# Reading an antibody interface with the Rho RNA-binding domain

The target was the RNA-binding domain of transcription termination factor Rho 1 from Ehrlichia chaffeensis: AAIGGGVVEILSDGFGFLRSPEANYAASGDDVYISAGQIKKFNLRTGDIVSGEIRAPSEKERYFTLVKAHSINFTD

The starting binder was an antibody Fv, comprising heavy-chain and light-chain variable domains: VH: QVQLVQSGAEVKKPGASVKVSCKASGYSLTGLIIHWVRQAPGQGLEWMGYIDFEFGDTKYNEKFKGKATMTSDTSASTAYMELSSLRSDDTAVYYCARFGSLRPSDDYWGQGTTVTVSS VL: DIVMTQSPSTLSASVGDRVTITCKASQSVSKYLAWYQQKPGKAPKLLISDATYLGSGVPSRFSGSGSGTEFTLTISSLQPDDFATYFCQQKRYAPSTFGQGTKLEIK

This is the structural model for those sequences.
């Protein structure tokens, strides 16, 4: 499975993204989408550092998507 | 396909309350967040907040805390917004909407519910 | 709250014209800006998401550009069906906020 990571930014719509250091934490095409369900499940907050499994966008999707979080702020 | 169908127009007196419904239909309601947006006559759009349809978690624009109460009923596939202590400046069209983010094709708006508050 | 300032407030143009509407944010909203079209008595319809991404079924004469604090909606060749009011919306920070709207009048 593909592995991705970055810093969480939660948006006003209740969804979020992982921002990468390669993009200087700016919004980019490499951002990883985080669903509202995963934000709730893992109690994620803007600024949290997450790594985990990601999947590629399906045909109608615009972003890679976090499938499973493996670590949050360097802990399981 | 996802549709958002709202309850019909309401005419109310000051001091009353009103409960607007927004019925979602389609294949999957997983991850559905329903936003409420109002538009006073001849005015622009104002975001009121959202509800996570499945879990009932809410986020309110501070301007509408105490005025609006958002709830959901997953068995009826329906979200609700209740406006309390109505005043004439609550007269507006109220929309429910799903905003597309991961899938822009998931952007859907209800037809709007006109609430008129007159003395 | 992030203030979204649209300009112009009203725009008159002829069929075939190139039309530009701008939206300025009081602080950076990154790419998280949407454009909507609204006709009288109807709900808003998404035109552009994430500043530049064309919405489903939206004609290619519509385009969006910008990031951060300045954004532009362009209609490359105005059609009669484009008579409407246009709104921008920032979706980065709660409360989400809309511009005041631009009414496009077709001569």

Numbering runs sequentially along each chain, without an antibody scheme. All structures and binding effects described here were computed, and none was measured.

The target's strands offered a hydrophobic surface of Leu11, Phe15, Phe17 and Tyr33, alongside charged Glu9, Arg19 and Arg55. Its loops contributed Ser12 and Asp13, Ala27 to Gly29, and Lys60 to Tyr63, and a helix supplied Ala36, Gly37 and Lys40. Each variant was built on and compared with the baseline, the best design up to that point.

## Variant 1

For the variant with heavy-chain Ser101→Val and Leu102→Pro and light-chain Tyr93→Arg, predicted binding strength shrank. Heavy-chain Val101 still rested on target Phe15, while the proline reached target Phe15 and Phe17 but left Glu61. Light-chain Arg93, like the tyrosine, only grazed target Ser12. Elsewhere, light-chain Tyr32 lost packing against target Arg19 and Ala27, which may have outweighed the gains. The starting design remained the baseline.

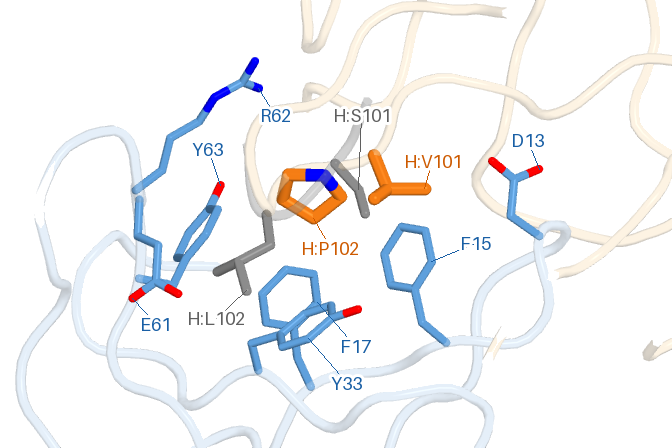
Heavy-chain Leu102→Pro and Ser101→Val are shown near target Phe15, Phe17, Tyr33 and Tyr63, with old side chains gray, new ones orange and target residues blue. These views use one predicted model apiece and draw its polar contacts as dashes; only those that persist from model to model count as bonds in the text.

## Variant 2

Introducing heavy-chain Leu102→Met with light-chain Tyr32→Leu and Ala94→Ser lowered predicted affinity. Methionine kept the old leucine's packing partners, and the serine stayed peripheral. Light-chain Tyr32 had covered target Leu11, Phe17, Arg19 and Ala27 and hydrogen-bonded to that arginine, whereas its smaller replacement reached only target Leu11. That loss seemed the likeliest cause, and nothing was kept.

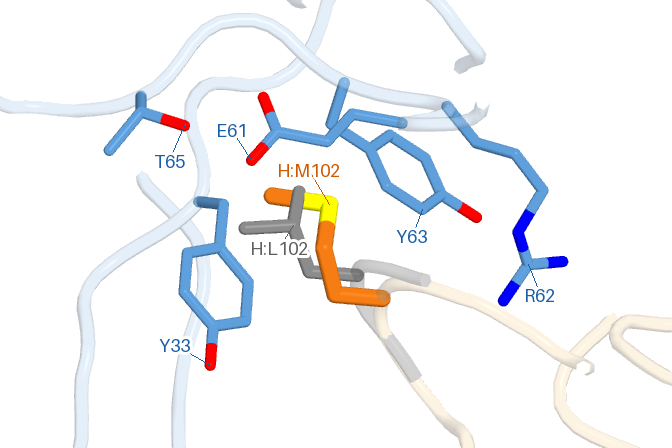
Heavy-chain Leu102→Met is shown with target Tyr33, Glu61, Arg62 and Tyr63.

## Variant 3

By the model's reckoning, the variant with heavy-chain Ile33→Asn and Pro104→Trp and light-chain Ala94→His was a weaker binder than the baseline. The isoleucine had lain against target Ala36, the proline against target Arg62, and the alanine near target Ser12. No reliable bound structure emerged, so contacts could not explain the result. The baseline stood.

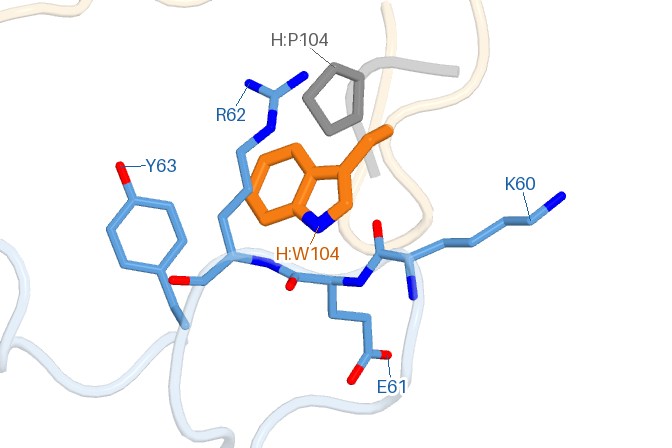
Heavy-chain Pro104→Trp is shown beside target Lys60 to Tyr63.

## Variant 4

Heavy-chain Tyr50→His and Pro104→Gln with light-chain Asp50→Tyr were predicted to be highly detrimental to binding, and were dropped. Heavy-chain Tyr50 had covered target Asp13 and Gly14, and the proline had met target Arg62. Light-chain Asp50 had formed a salt bridge with that arginine and a hydrogen bond to target Tyr63. Neutral tyrosine cannot replace a salt bridge, but the new pose was too uncertain to locate the damage.

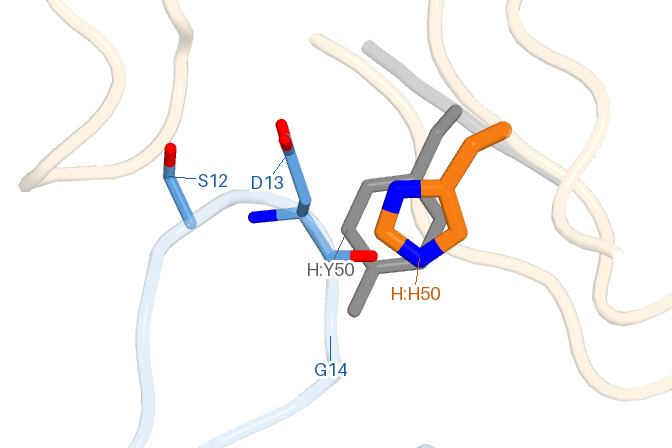
Heavy-chain Tyr50→His is shown with target Ser12, Asp13 and Gly14.

## Variant 5

Next came heavy-chain Gly56→Asp and Ser101→Pro with light-chain Val29→Ile, predicted to do essentially nothing to binding. The aspartate and isoleucine, like their predecessors, made no lasting target contact. The proline kept target Phe15, added Tyr33 and made a backbone hydrogen bond to Arg62. However, heavy-chain Pro104 and light-chain Asp50 lost packing against that arginine, perhaps cancelling the benefit. The baseline was unchanged.

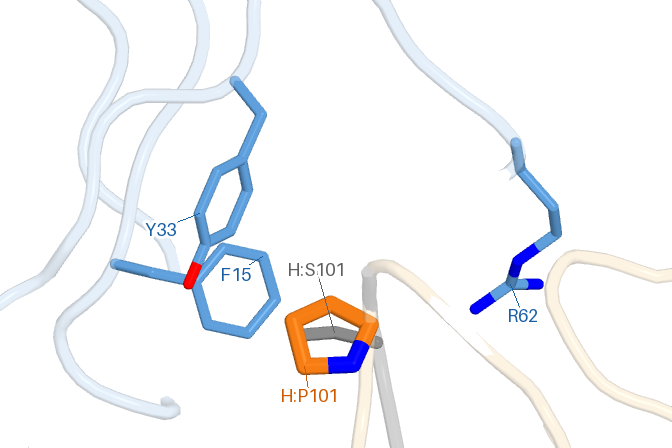
Heavy-chain Ser101→Pro is shown with target Phe15, Tyr33 and Arg62.

## Variant 6

For heavy-chain Asp52→Trp with light-chain Tyr32→Ile, the predicted outcome was a probable loss of affinity. Tryptophan spread over target Ala36, Gly37 and Lys40, a helix the aspartate had hardly reached. Isoleucine kept target Leu11 and Ala27 but gave up Phe17 and Arg19. As in variant 2, removing the tyrosine looked costly, and it may have masked a useful helix contact. Neither substitution was retained.

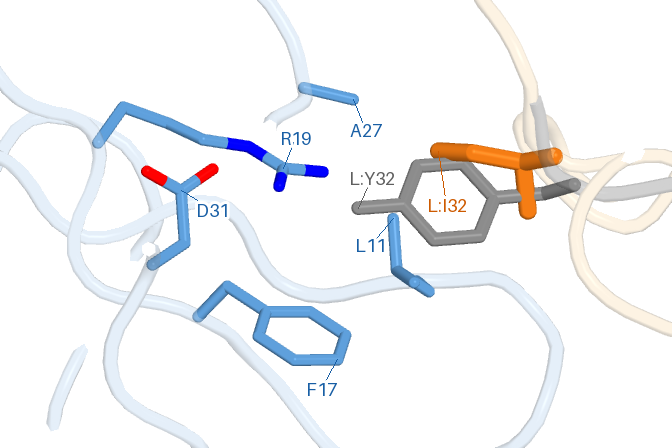
Light-chain Tyr32→Ile is shown with target Leu11, Phe17, Arg19 and Ala27.

## Variant 7

For the variant with heavy-chain Phe55→Asp and light-chain Asp50→Leu, modelled binding strength probably shrank. The new aspartate traded packing for a salt bridge with target Lys40, but heavy-chain Asp57 lost its own bridge there, so the lysine merely changed partners. The leucine leaned on target Tyr63 but could neither hydrogen-bond to it nor pair with target Arg62. The baseline held.

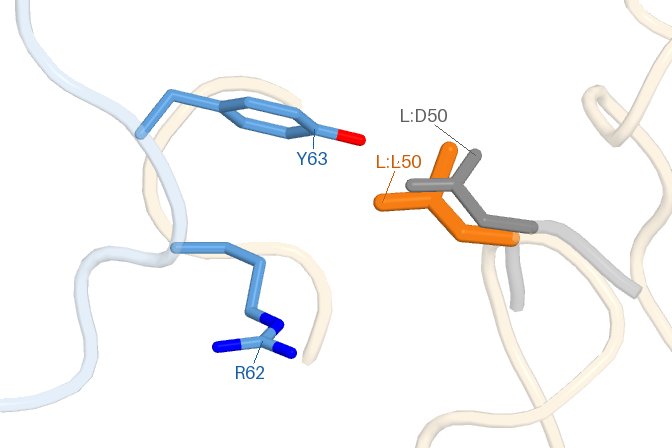
Light-chain Asp50→Leu is shown with target Arg62 and Tyr63.

## Variant 8

Introducing heavy-chain Gly31→Asp, Asp52→Phe and Leu102→Pro raised predicted affinity, and all three entered the baseline. Where glycine had made no stable contact, heavy-chain Asp31 hydrogen-bonded to the backbone of target Gly37. The phenylalanine covered target Ala36, Gly37 and Lys40; small helix residues leave room for a flat ring to lie close. The proline again exchanged target Glu61 for Phe15 and Phe17. Since it had also appeared in variant 1, the helix contacts were the more plausible benefit, though nothing isolated them.

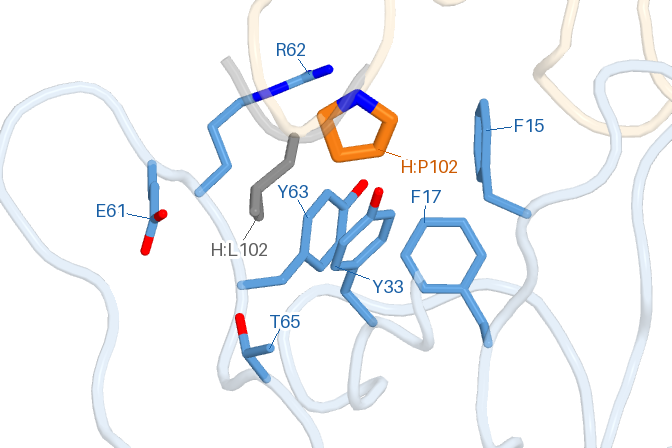
Heavy-chain Leu102→Pro is shown with target Phe15, Phe17, Tyr33 and Tyr63.

## Variant 9

By the model's reckoning, light-chain Ser30→Phe, Asp50→Glu and Arg92→Leu made a weaker binder than the baseline, and were discarded. Phenylalanine turned a glancing contact into packing against target Ala27 and Ser28, and glutamate preserved the bridge to target Arg62. Leucine met target Leu11 and kept the backbone hydrogen bond with Ser12, but forfeited the salt bridge to Glu9. That loss, or reduced packing by light-chain Tyr32, may have been responsible.

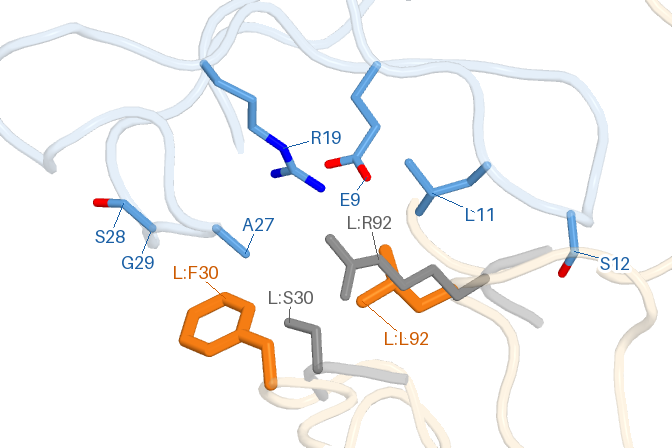
Light-chain Arg92→Leu and Ser30→Phe are shown with target Glu9, Leu11, Ser12, Ala27 and Ser28.

## Variant 10

Heavy-chain Ile33→Tyr and Phe55→Glu with light-chain Tyr32→Trp were computed to be strongly detrimental to binding. The new tyrosine added target Gly14, and glutamate paired with target Lys40, but heavy-chain Phe52 lost target Ala36 and Gly37, possibly through crowding. Tryptophan packed broadly yet lacked the hydrogen bond to target Arg19, suggesting that ring area could not stand in for a well-placed hydroxyl. None was kept.

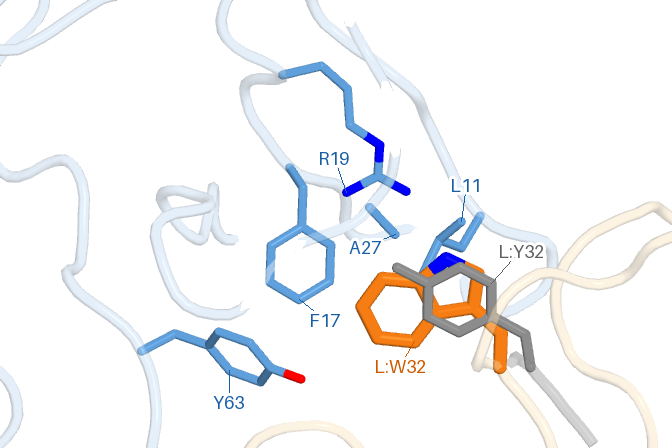
Light-chain Tyr32→Trp is shown with target Leu11, Phe17, Arg19, Ala27 and Tyr63.

## Variant 11

Next came heavy-chain Arg103→Ile with light-chain Ser30→Met and Asp50→Trp, and the predicted call was reduced binding. Isoleucine preserved packing against target Tyr33 and Glu61, tryptophan met target Tyr63, and methionine only skimmed the surface. The salt bridges to target Glu61 and Arg62 both disappeared, so hydrophobic contact was apparently poor compensation along this charged loop. The baseline stayed.

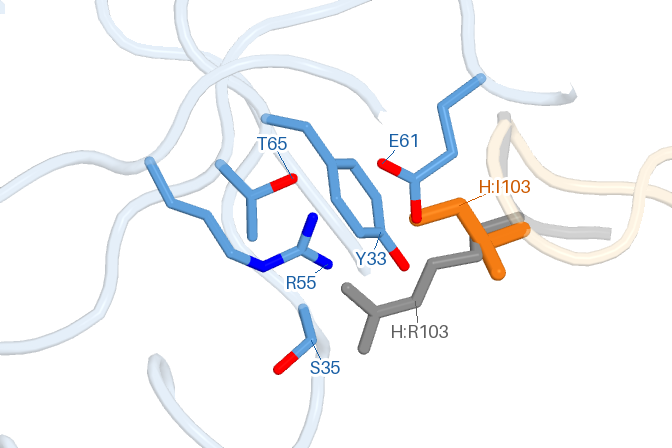
Heavy-chain Arg103→Ile is shown with target Tyr33, Arg55 and Glu61.

## Variant 12

For heavy-chain Phe52→Asp and Ser105→Glu with light-chain Lys31→Arg, the predicted outcome was a loss of affinity. Arginine kept the hydrogen bond to target Tyr63 and added Ala27 and Ser28, while glutamate merely brushed target Lys60. The restored aspartate took over the bridge to target Lys40 from heavy-chain Asp57 but left target Ala36 and Gly37. This supported the value of the ring without proving it, and the variant was set aside.

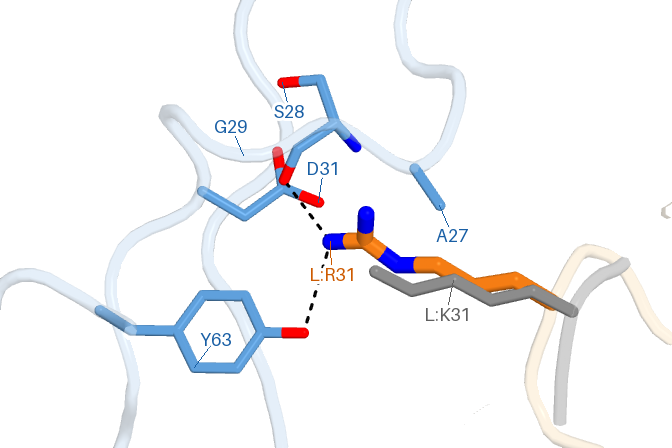
Light-chain Lys31→Arg is shown with target Ala27, Ser28 and Tyr63.

## Variant 13

For the variant with heavy-chain Arg103→Asp and light-chain Ser30→Tyr and Tyr53→Ser, predicted binding strength grew slightly. Aspartate surrendered the bridge to target Glu61, but hydrogen-bonded to the backbone of target Arg62, and the swap removed a positive charge near target Arg55. Light-chain Tyr30 lay against target Ala27 and Ser28 and bonded to the Gly29 backbone, while light-chain Ser53 largely released target Arg62. Less repulsion and a new loop contact may have tipped the balance. All three were carried forward.

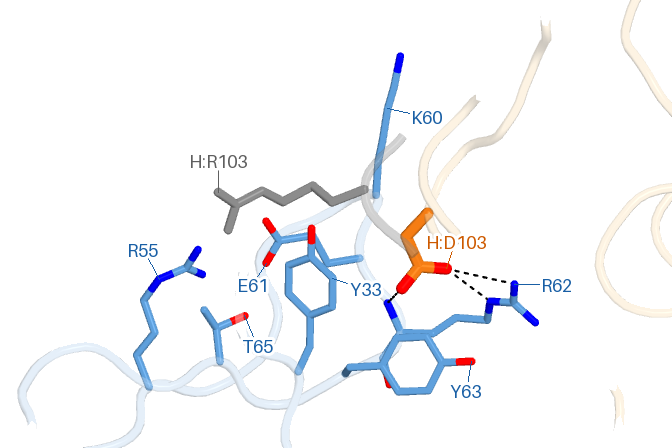
Heavy-chain Arg103→Asp is shown with target Arg55, Glu61 and Arg62.

## Variant 14

Introducing heavy-chain Phe99→Leu and Asp103→Ser with light-chain Ala94→Ser kept predicted affinity about level, so the baseline stood. Leucine loosened the contact with target Asp13, and light-chain Ser94 stayed marginal. Heavy-chain Ser103 lost packing against target Glu61 and Arg62 but bonded to the latter through its backbone. New hydrogen bonds elsewhere, to target Tyr33 and Arg62, may have compensated.

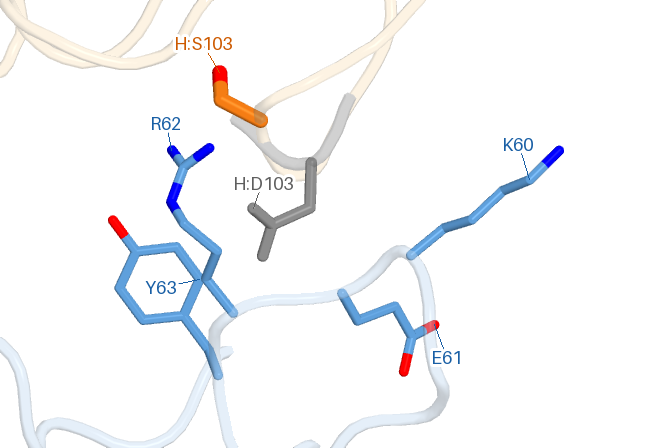
Heavy-chain Asp103→Ser is shown beside target Lys60 to Tyr63.

## Variant 15

By the model's reckoning, heavy-chain Ile33→Tyr and Phe99→Asn with light-chain Tyr93→His made a far weaker binder, which was rejected. The new tyrosine hydrogen-bonded to the backbone of target Gly14 and asparagine to target Asp13, while histidine stayed peripheral. Meanwhile, heavy-chain Tyr50, Phe52 and Pro102 lost target Asp13, Lys40 and Phe15, respectively. As in variant 10, bulk at heavy-chain position 33 may have disturbed surrounding contacts.

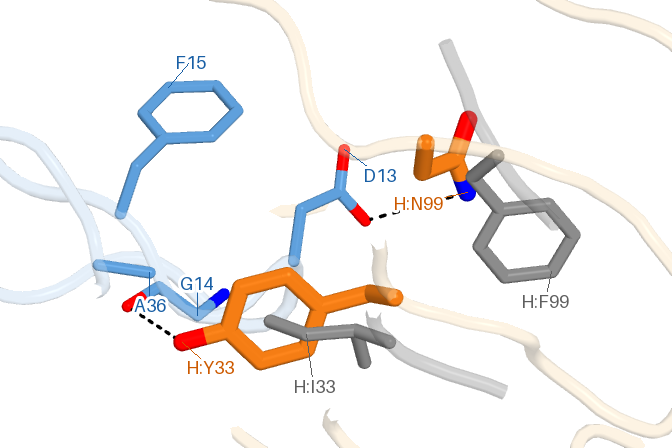
Heavy-chain Ile33→Tyr and Phe99→Asn are shown with target Asp13, Gly14, Phe15 and Ala36.

## Variant 16

Heavy-chain Phe99→Tyr and Asp103→Arg with light-chain Tyr30→Ser were expected to be very detrimental to binding, and were not adopted. Arginine regained its bridge to target Glu61, serine gave up target Ser28 and Gly29, and tyrosine stayed against target Asp13. Light-chain Asp50 also lost its bridge to target Arg62. The two reversions undid part of an only slight gain, so the added hydroxyl at heavy-chain position 99 may have contributed to this large drop.

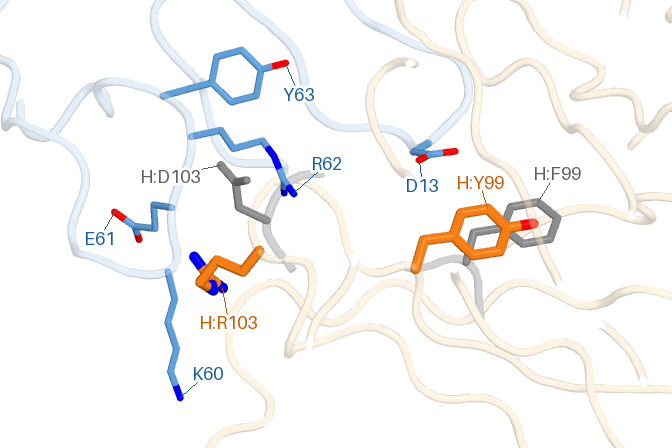
Heavy-chain Asp103→Arg and Phe99→Tyr are shown with target Asp13, Glu61 and Arg62.

## Variant 17

Next came heavy-chain Gly100→Ser and Pro102→Leu, predicted to enhance binding. Serine, like glycine, touched the target only lightly. Leucine exchanged target Phe15 for Glu61 and restored the backbone-to-backbone hydrogen bond with Arg62. Heavy-chain Asp103 lost its bond to that arginine, but heavy-chain Ser101 gained bonds to target Tyr33 and Arg62, as did light-chain Ser49 to the latter. Unlike proline, leucine has a backbone NH to donate, which may have helped the loop settle alongside the new serine. Both substitutions were kept.

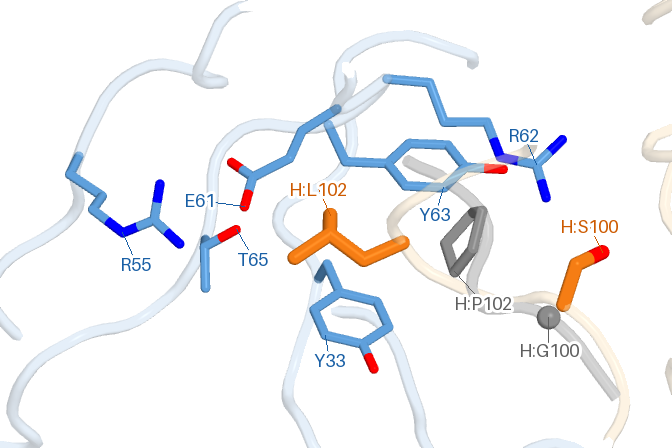
Heavy-chain Pro102→Leu and Gly100→Ser are shown with target Tyr33, Glu61, Arg62 and Tyr63, the old binder overlaid on the new pose.

## The resulting design and its lessons

Variant 17 was the best design overall, predicted to bind far better than the start: VH: QVQLVQSGAEVKKPGASVKVSCKASGYSLTDLIIHWVRQAPGQGLEWMGYIFFEFGDTKYNEKFKGKATMTSDTSASTAYMELSSLRSDDTAVYYCARFSSLDPSDDYWGQGTTVTVSS VL: DIVMTQSPSTLSASVGDRVTITCKASQSVYKYLAWYQQKPGKAPKLLISDATSLGSGVPSRFSGSGSGTEFTLTISSLQPDDFATYFCQQKRYAPSTFGQGTKLEIK

It carried heavy-chain Gly31→Asp, Asp52→Phe, Gly100→Ser and Arg103→Asp, and light-chain Ser30→Tyr and Tyr53→Ser.

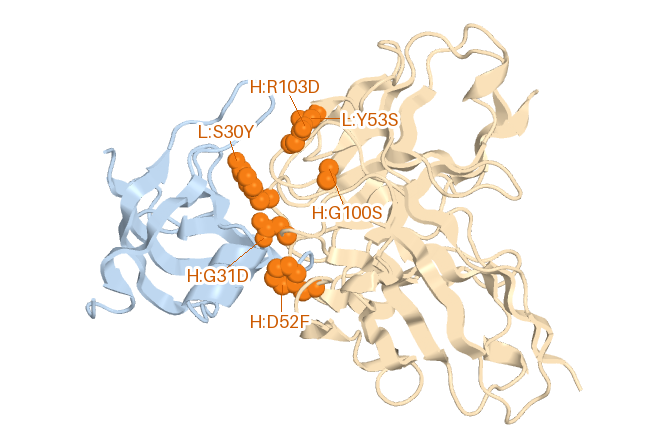
The whole final complex is shown with the target pale blue, the binder pale orange and side chains that differ from the start as orange spheres.

Because substitutions came in groups, each positional preference remained an inference. On the light chain, the predictions favored Tyr32 for both packing and a hydrogen bond to target Arg19, a short acid at light-chain position 50 facing target Arg62, light-chain Arg92 facing target Glu9, and, more tentatively, light-chain Tyr30 along target Ala27 to Gly29.

On the heavy chain, they favored a hydrogen-bond acceptor at 31, phenylalanines at 52 and 55 and an acid at 57, all against the target helix. Heavy-chain Tyr50 and Phe99 covered target Asp13, while heavy-chain Ser101 and Leu102, following Ser100, combined packing on the target's aromatic residues with backbone bonds to its Arg62. Small polar residues suited heavy-chain position 103.

The predictions argued against replacing light-chain Tyr32 or Asp50, and against tyrosine or asparagine at heavy-chain position 33 or 99. They favored extending the interface onto the target helix while preserving the salt bridges to target Glu9, Lys40 and Arg62.